Interviewer: What is the target?

Designer: A DUF2794 domain-containing protein from Brevundimonas, possibly just one domain of it. The site combines a helical surface, an exposed strand and nearby loops. Every binding effect here is a prediction, drawn from structures that are themselves modelled.

Interviewer: The target reads: MSLDTSPDRPLAGPVFFDRRELDLVLRVYGRMVAQGEWRDYSVAGHKDFAEFAVFRRSGDAPLYRIEKRPALQAKQGQWAVIGEGGQILRRGRDLAQALRVFDARKFNVVE

The starting minibinder reads: EWERRVTFNIPGLASVEVIVKPGKDSLSLTVSFPDGSFEIEVPSEDDAEVIVLMAQLLAANAEDPGDDEPAFMLTFRFLDD

Co-folded model of the target and the binder:
Amino acid sequence: MSLDTSPDRPLAGPVFFDRRELDLVLRVYGRMVAQGEWRDYSVAGHKDFAEFAVFRRSGDAPLYRIEKRPALQAKQGQWAVIGEGGQILRRGRDLAQALRVFDARKFNVVE
Amino acid sequence: EWERRVTFNIPGLASVEVIVKPGKDSLSLTVSFPDGSFEIEVPSEDDAEVIVLMAQLLAANAEDPGDDEPAFMLTFRFLDD
């Protein structure tokens, strides 16, 4: 008996990060914590998307959110990096490429 | 030394707490439900990854949430200071 695993069908149930995806995100998180930029974080799975959110403290508005929306993979890409205030900083089909938004060196820390 | 406390909020279930402590060559996880607890040792330095994967497994067996509610949510907070 064949399972119905066609790639053209949406996945049922909540969206999860797989192990490779978590490894990539947590690697960025660890670097940013070591630089003093990030501290608390949350991981959530919803019906249509999963999110990894970073905070100054849990309970505050997130500094950044990394969203996985599999239904968008064939369109603009399933990955989005969202800044404070909800603006999309990067969207794409490849997680590692989307996370490169955090490779930018020039944050204005003198202020 | 570090110790992490993680709370799972799974719709249809009470909150689940996980306490992560370093062991000699492993990590010790104490997983607490409202009606009991159990302890797991994992031979990994990536405790957050293991905790997230466990939470996702538990959420896979929970009731489907509504559109406005997550199937699970983990919050990782620094306990020191």
């Amino acid at each position: 008996m064949s399972l119905d695993t066609s790639p053209d069908r949406p996945l049922a149930g909540p969206v999860f990060f797989d192990r490779r995806e978590l490894d990539l995100v947590l690697r960025v998180y660890g670097r940013m914590v070591a630089q003093g930029e990030w501290r608390d974080y949350s991981v959530a799975g919803h019906k249509d998307f999963a999110e990894f959110a970073v905070f100054r403290r849990s309970g505050d508005a997130p500094l950044y959110r990394i969203e996985k929306r599999p239904a968008l993979q064939a369109k603009q890409g399933q990955w989005a990096v969202i800044g404070e205030g909800g603006q999309i900083l990067r969207r794409g089909r490849d997680l590692a490429q989307a996370l490169r938004v955090f490779d930018a060196r020039k944050f204005n820390v003198v202020e | 030394e570090w110790e992490r406390r993680v709370t799972f909020n799974i719709p249809g279930l009470a909150s689940v707490e996980v306490i992560v402590k370093p062991g000699k060559d492993s990590l010790s996880l104490t997983v607490s439900f409202p009606d009991g607890s159990f302890e797991i040792e994992v031979p990994s330095e990536d405790d957050a990854e293991v905790i997230v994967l466990m939470a996702q497994l538990l959420a896979a067996n929970a009731e489907d949430p509504g559109d406005d509610e997550p199937a699970f949510m983990l919050t990782f907070r620094f306990l020191d200071d």

How do they meet?

Designer: The binder's helix lies against the target's F16, R19, L22 and L26, while its fifth strand pairs with the target's strand at Y41, V43 and G45.

Interviewer: Do E1P and D64E give better affinity than the starting design has?

Designer: No, predicted affinity is about equal. Binder position 1 makes no lasting contact either way, and D64 only grazes the target's K47, so glutamate loses little by missing it. Neither is kept.

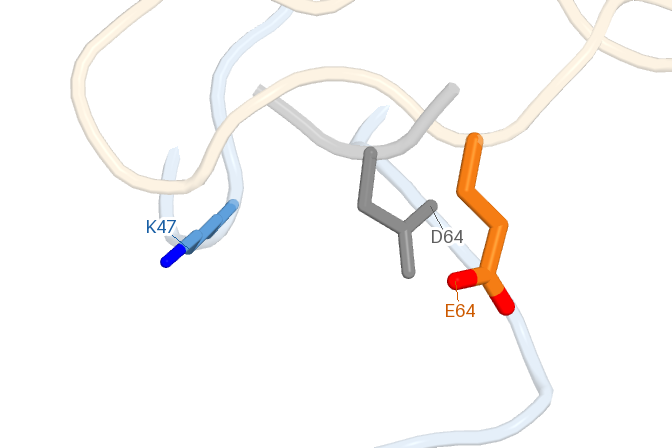
D64E near the target's K47, with the old side chain gray, the new one orange and target residues blue. Dashes in these pictures mark polar contacts in a single prediction; the text goes by what most predictions agree on, which may be fewer bonds.

Interviewer: How do V52A and A71Q affect recognition of the target?

Designer: Predicted recognition looks essentially the same. Alanine gives up V52's packing on the target's V43 and hardly reaches L22, though the binder's A48 and I51 now meet L22, perhaps compensating. Q71 keeps alanine's contact with the target's P14 and backbone bond to G45.

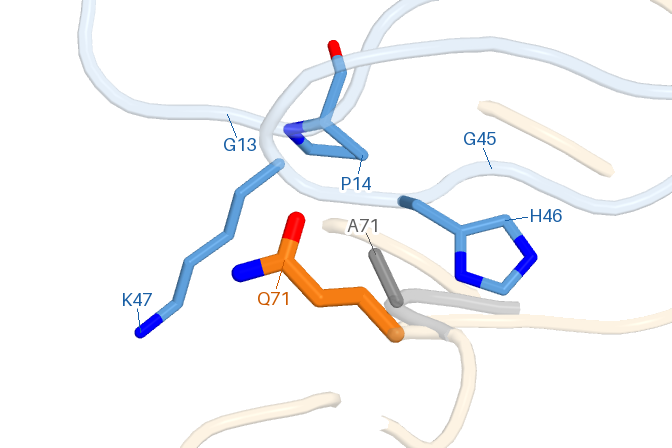
A71Q beside the target's P14, G45 and H46.

Interviewer: In what direction, if any, would E49Q move binding?

Designer: It stays put in the prediction. E49 forms a salt bridge with the target's R19 but sits near the like-charged D23. Glutamine removes both interactions and hydrogen-bonds to R19's backbone, plausibly an even trade.

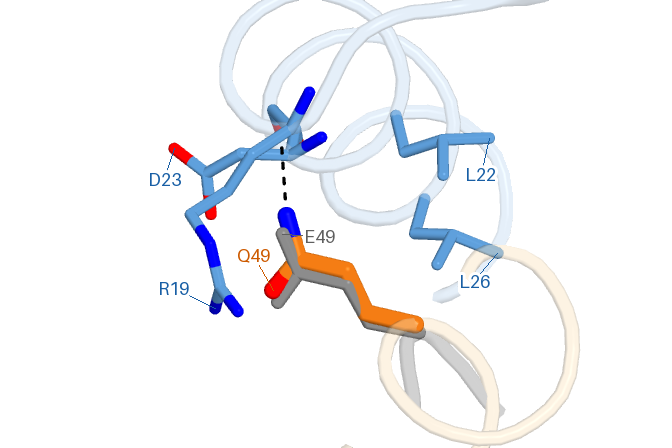
E49Q among the target's R19, L22, D23 and L26.

Interviewer: Do A60F, L74N and F76V weaken binding?

Designer: Yes, they are predicted to, and no reliable pose emerges. Originally A60 rests on the target's F16, L74 bonds to V43's backbone, and F76 pairs with and packs against Y41. Crowding at F16 or a disrupted strand could be responsible, but the substitutions can't be separated.

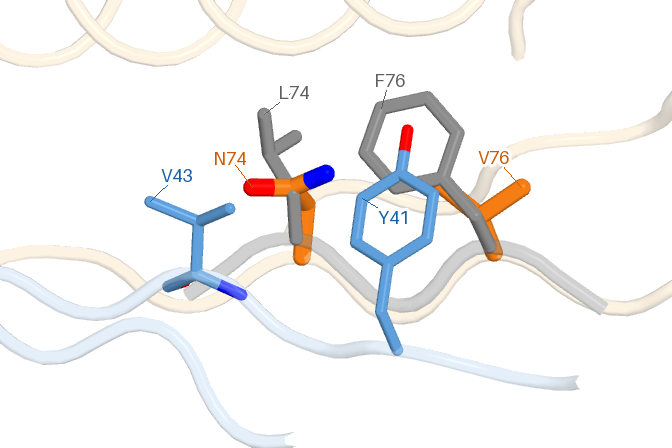
F76V and L74N by the target's Y41 and V43.

Interviewer: Do E49K and L53H give better affinity than the running best?

Designer: No, computed affinity is about equal. Lysine switches the salt bridge from the target's R19 to D23 and lies along L22 and L26, while histidine loses L53's packing on R19 and L22. A gain may offset a loss.

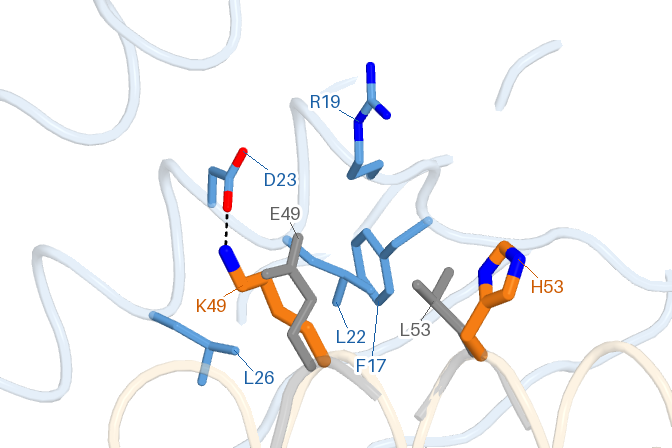
E49K and L53H facing the target's R19, L22, D23 and L26.

Interviewer: Help me understand the effect of R4F and L74A on recognition.

Designer: Predicted recognition improves, and this becomes the running best. R4 has no stable partner, whereas phenylalanine packs against the target's Y41, a natural pairing of aromatic rings. A74 retains the backbone bond to the target's V43. The new ring contact is an attractive explanation, though neither substitution is isolated.

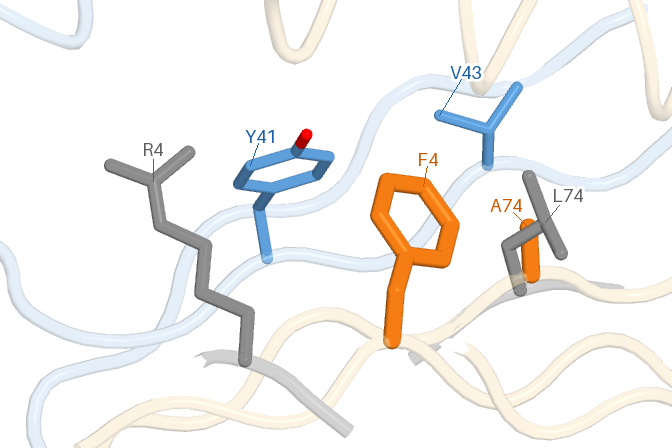
L74A and R4F near the target's Y41 and V43.

Interviewer: Which way, if any, does M73K move binding?

Designer: Neither way, by prediction. Methionine and lysine both lie against the target's A44, probably because each offers a long, flexible stem.

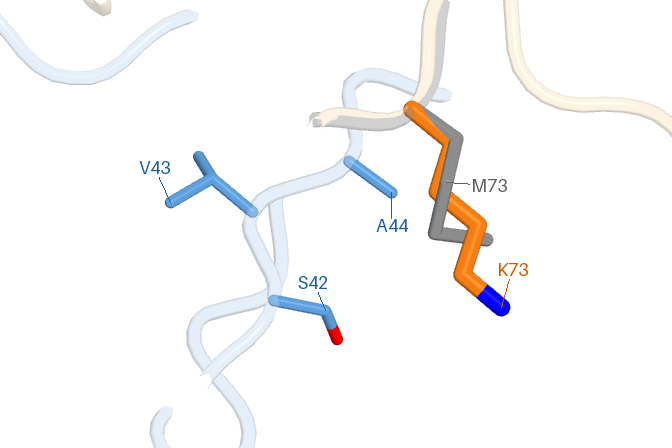
M73K beside the target's S42, V43 and A44.

Interviewer: Do F4Y and F72K weaken binding?

Designer: Yes, predicted binding falls sharply, with no dependable pose. F4 packs on the target's Y41, while F72 nestles among F16, V43, A44 and G45. Putting a charge in that nonpolar pocket seems costlier than adding a hydroxyl at position 4, but that is an inference.

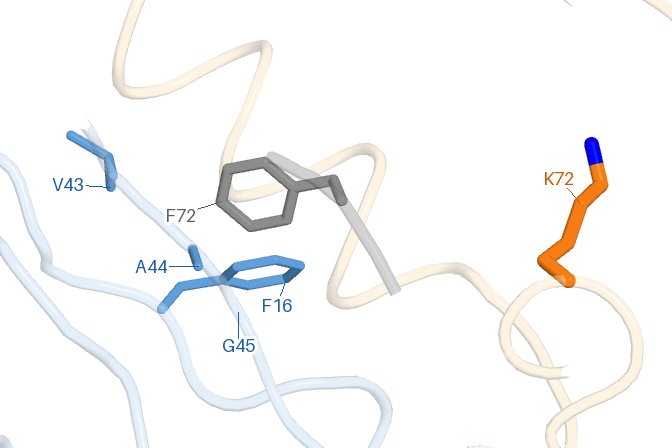
F72K, laid onto the earlier pose, among the target's F16, V43, A44 and G45.

Interviewer: Would V52A, D64E and A74V improve affinity over the running best?

Designer: No, expected affinity is poorer. A52 scarcely reaches the target's L22 and loses V43, E64 leaves K47, and the binder's F4 comes off Y41. V74 keeps its backbone bond. The binder's D67 gains a salt bridge with K47, apparently too little to offset the lost packing.

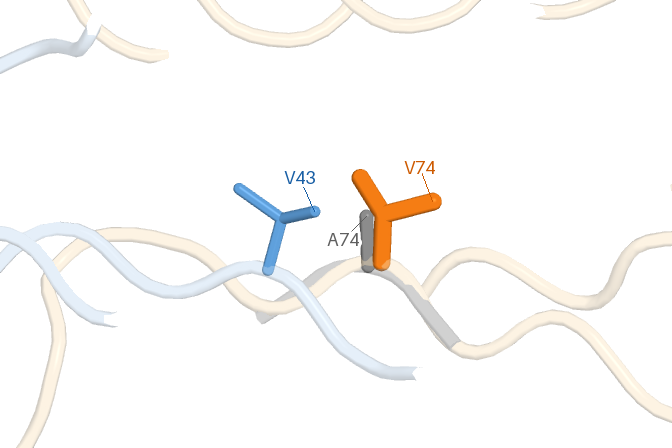
A74V next to the target's V43.

Interviewer: What does F78L do to recognition?

Designer: It looks essentially unchanged in the model. Leucine loses the ring's packing on the target's R39 but keeps the backbone bond to D40, and the binder's R77 gains a hydrogen bond to the target's S58. The ring seems dispensable.

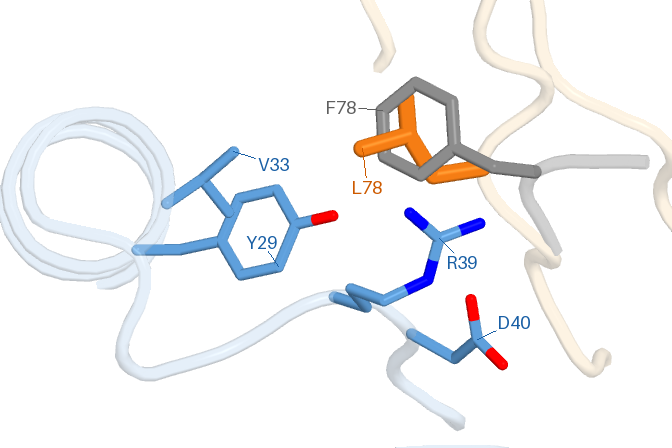
F78L near the target's Y29, V33, R39 and D40.

Interviewer: Where would E49L, V50L and F78L together move binding?

Designer: Upward, by prediction, and all three join the running best. L49 trades the salt bridge for packing on the target's R19, L22 and L26, and removes the like charge near D23. L78 packs on the target's R39, with backbone bonds to R39 and D40. Position 50 stays out of contact.

Since F78L alone changes little and glutamine at 49 also removes the charge without benefit, I suspect leucine's fit to this greasy patch. V50L could still contribute.

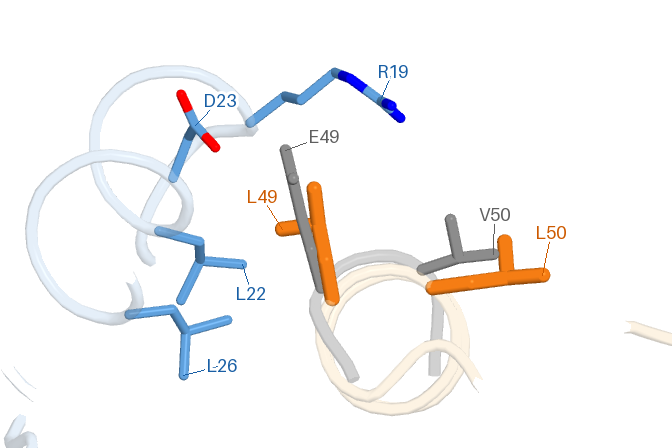
E49L and V50L, with the target's R19, L22, D23 and L26.

Interviewer: Does D81T weaken binding?

Designer: Yes, it is predicted to. The binder's terminal D81 forms a salt bridge with the target's R39, and neutral threonine holds no contact. This lone substitution suggests that the acidic side chain helps.

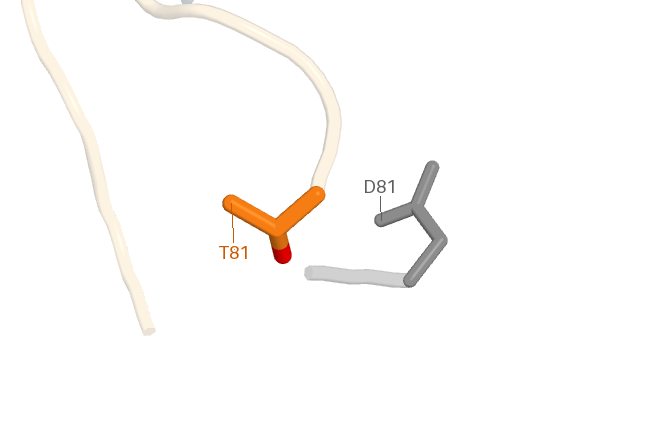
D81T, with the old binder laid onto the new pose and no target residue near enough to draw.

Interviewer: Do V31G and D46E offer better affinity than the running best?

Designer: No, modelled affinity is poorer. Unlike aspartate, the binder's E46 reaches the target's R19 for a salt bridge, but L78 loses its backbone bond to R39. Position 31 touches the target in neither form; glycine there may destabilise the binder's sheet.

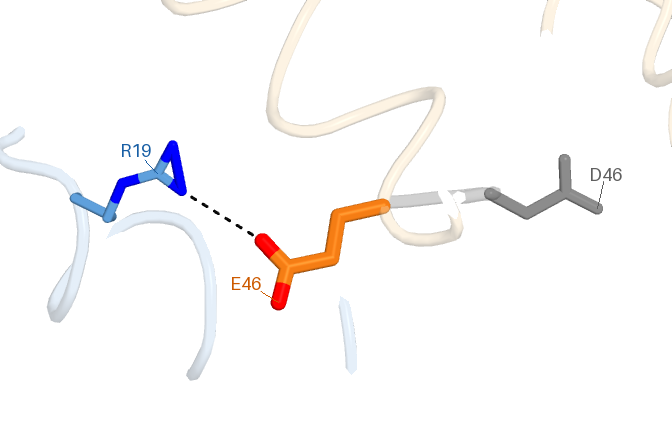
D46E near the target's R19, with the old binder laid onto the new pose.

Interviewer: How does recognition respond to V52A with M73K?

Designer: It suffers greatly in the prediction. A52 loses valine's contacts with the target's L22 and V43, while K73 rests on A44. M73K alone was neutral earlier, so suspicion falls on V52A. Its tolerance alongside A71Q may reflect neighbours covering L22, which doesn't happen here.

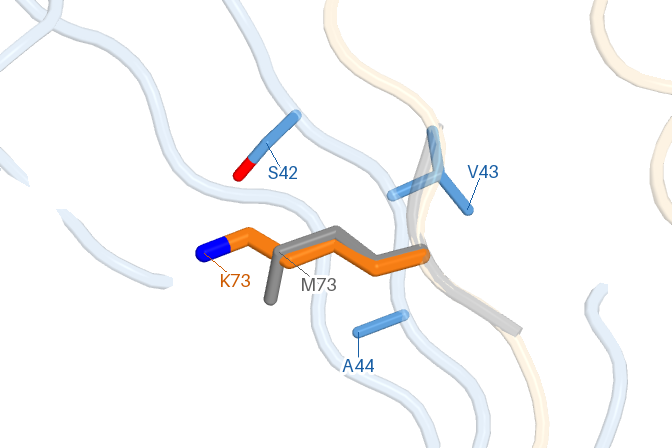
M73K alongside the target's S42, V43 and A44.

Interviewer: In what direction, if any, does F8V shift binding?

Designer: Predicted binding goes up, and it becomes the running best. Neither side chain contacts the target, so the effect appears indirect. The binder's F4 gains the target's Y29 and A48 meets L26, while L53 leaves R19 and R77 leaves S58. A smaller residue may let the binder settle differently.

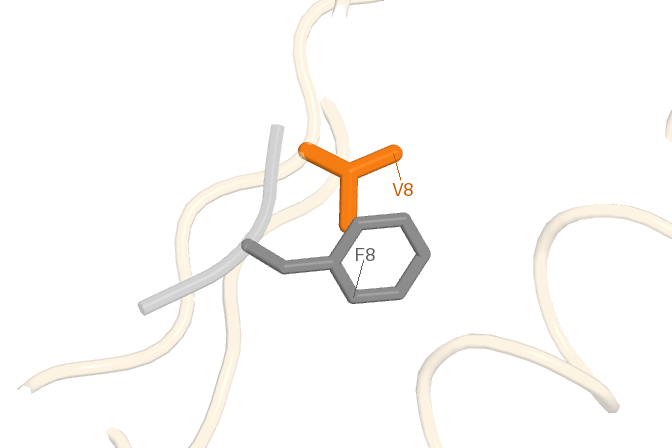
F8V, with the old binder laid onto the new pose and no target residue within drawing range.

Interviewer: Do A59F and L78S weaken binding?

Designer: Yes, the predicted drop is large. A59 packs against the target's F16, whereas phenylalanine only brushes F16 and P14. Serine keeps L78's contacts with R39 and D40, but the binder's F4 loses Y29 and A48 loses L26. The bulky ring may disturb the helix's seating, though serine could share the blame.

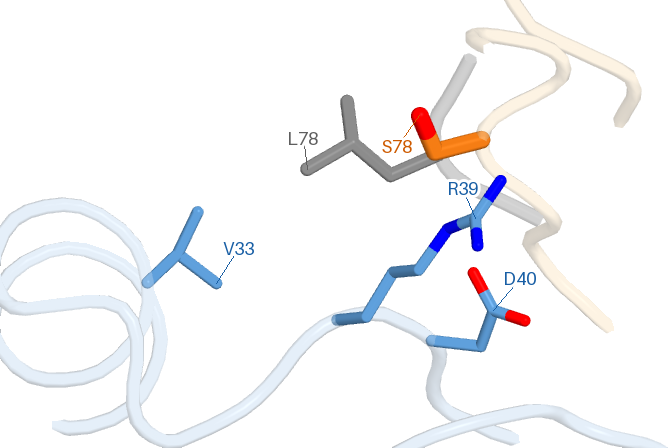
L78S by the target's V33, R39 and D40.

Interviewer: Does I51V give better affinity than the running best?

Designer: No, predicted affinity is poorer. Neither residue holds a contact with the target, and the binder's R77 even regains its bond to S58. The contacts don't explain this loss.

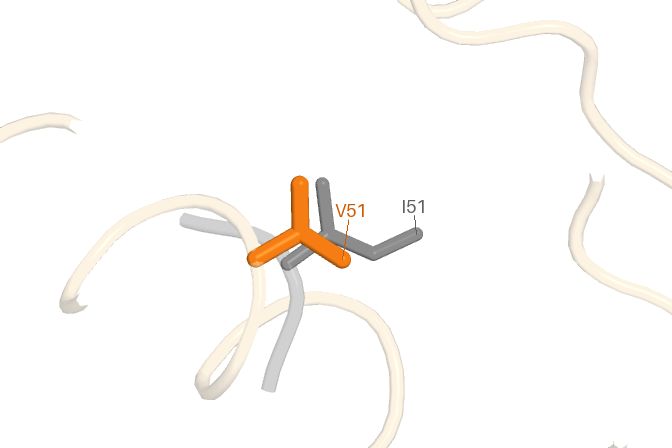
I51V, with no target residue close enough to show.

Interviewer: Which design comes out best overall?

Designer: The one carrying R4F, F8V, E49L, V50L, L74A and F78L. It is predicted to bind far better than the start, with a confidently modelled interface: EWEFRVTVNIPGLASVEVIVKPGKDSLSLTVSFPDGSFEIEVPSEDDALLIVLMAQLLAANAEDPGDDEPAFMATFRLLDD

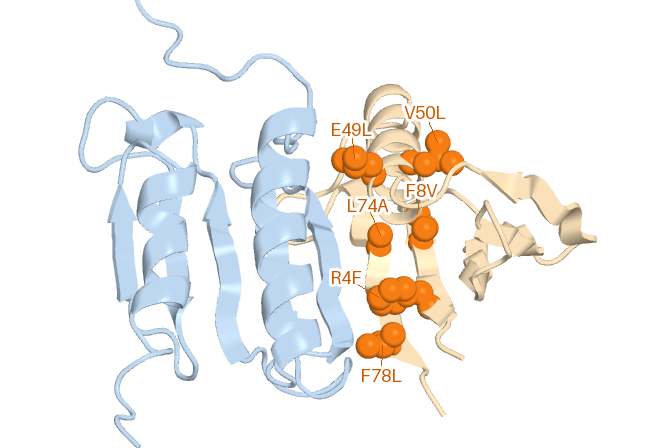
The final complex, target pale blue and binder pale orange, with side chains that differ from the start as orange spheres.

Interviewer: So what does this target want from a binder?

Designer: The predictions favor a strand, binder positions 71 to 78, whose backbone pairs along the target's R39 to G45. Aromatic side chains flank that pairing: F72 against the target's F16 and V43, F76 against Y41, and F4 against Y29 and Y41.

On the helix, they favor nonpolar L49 and V52 over the target's L22, L26 and V43, with Q56 bonding to F17's backbone and small alanines at 59 and 60 against F16. They also favor an acidic tail near the target's R39, where D80 makes the final design's salt bridge, and, away from the interface, V8 and I51.

Avoid neutralising D81 or shortening I51. On evidence from combined substitutions, also avoid shrinking V52, a charge at 72, and bulky rings at 59 or 60. Extra salt bridges bring no predicted gain in the rounds where they appear; this site seems chiefly to reward strand pairing and snug nonpolar packing.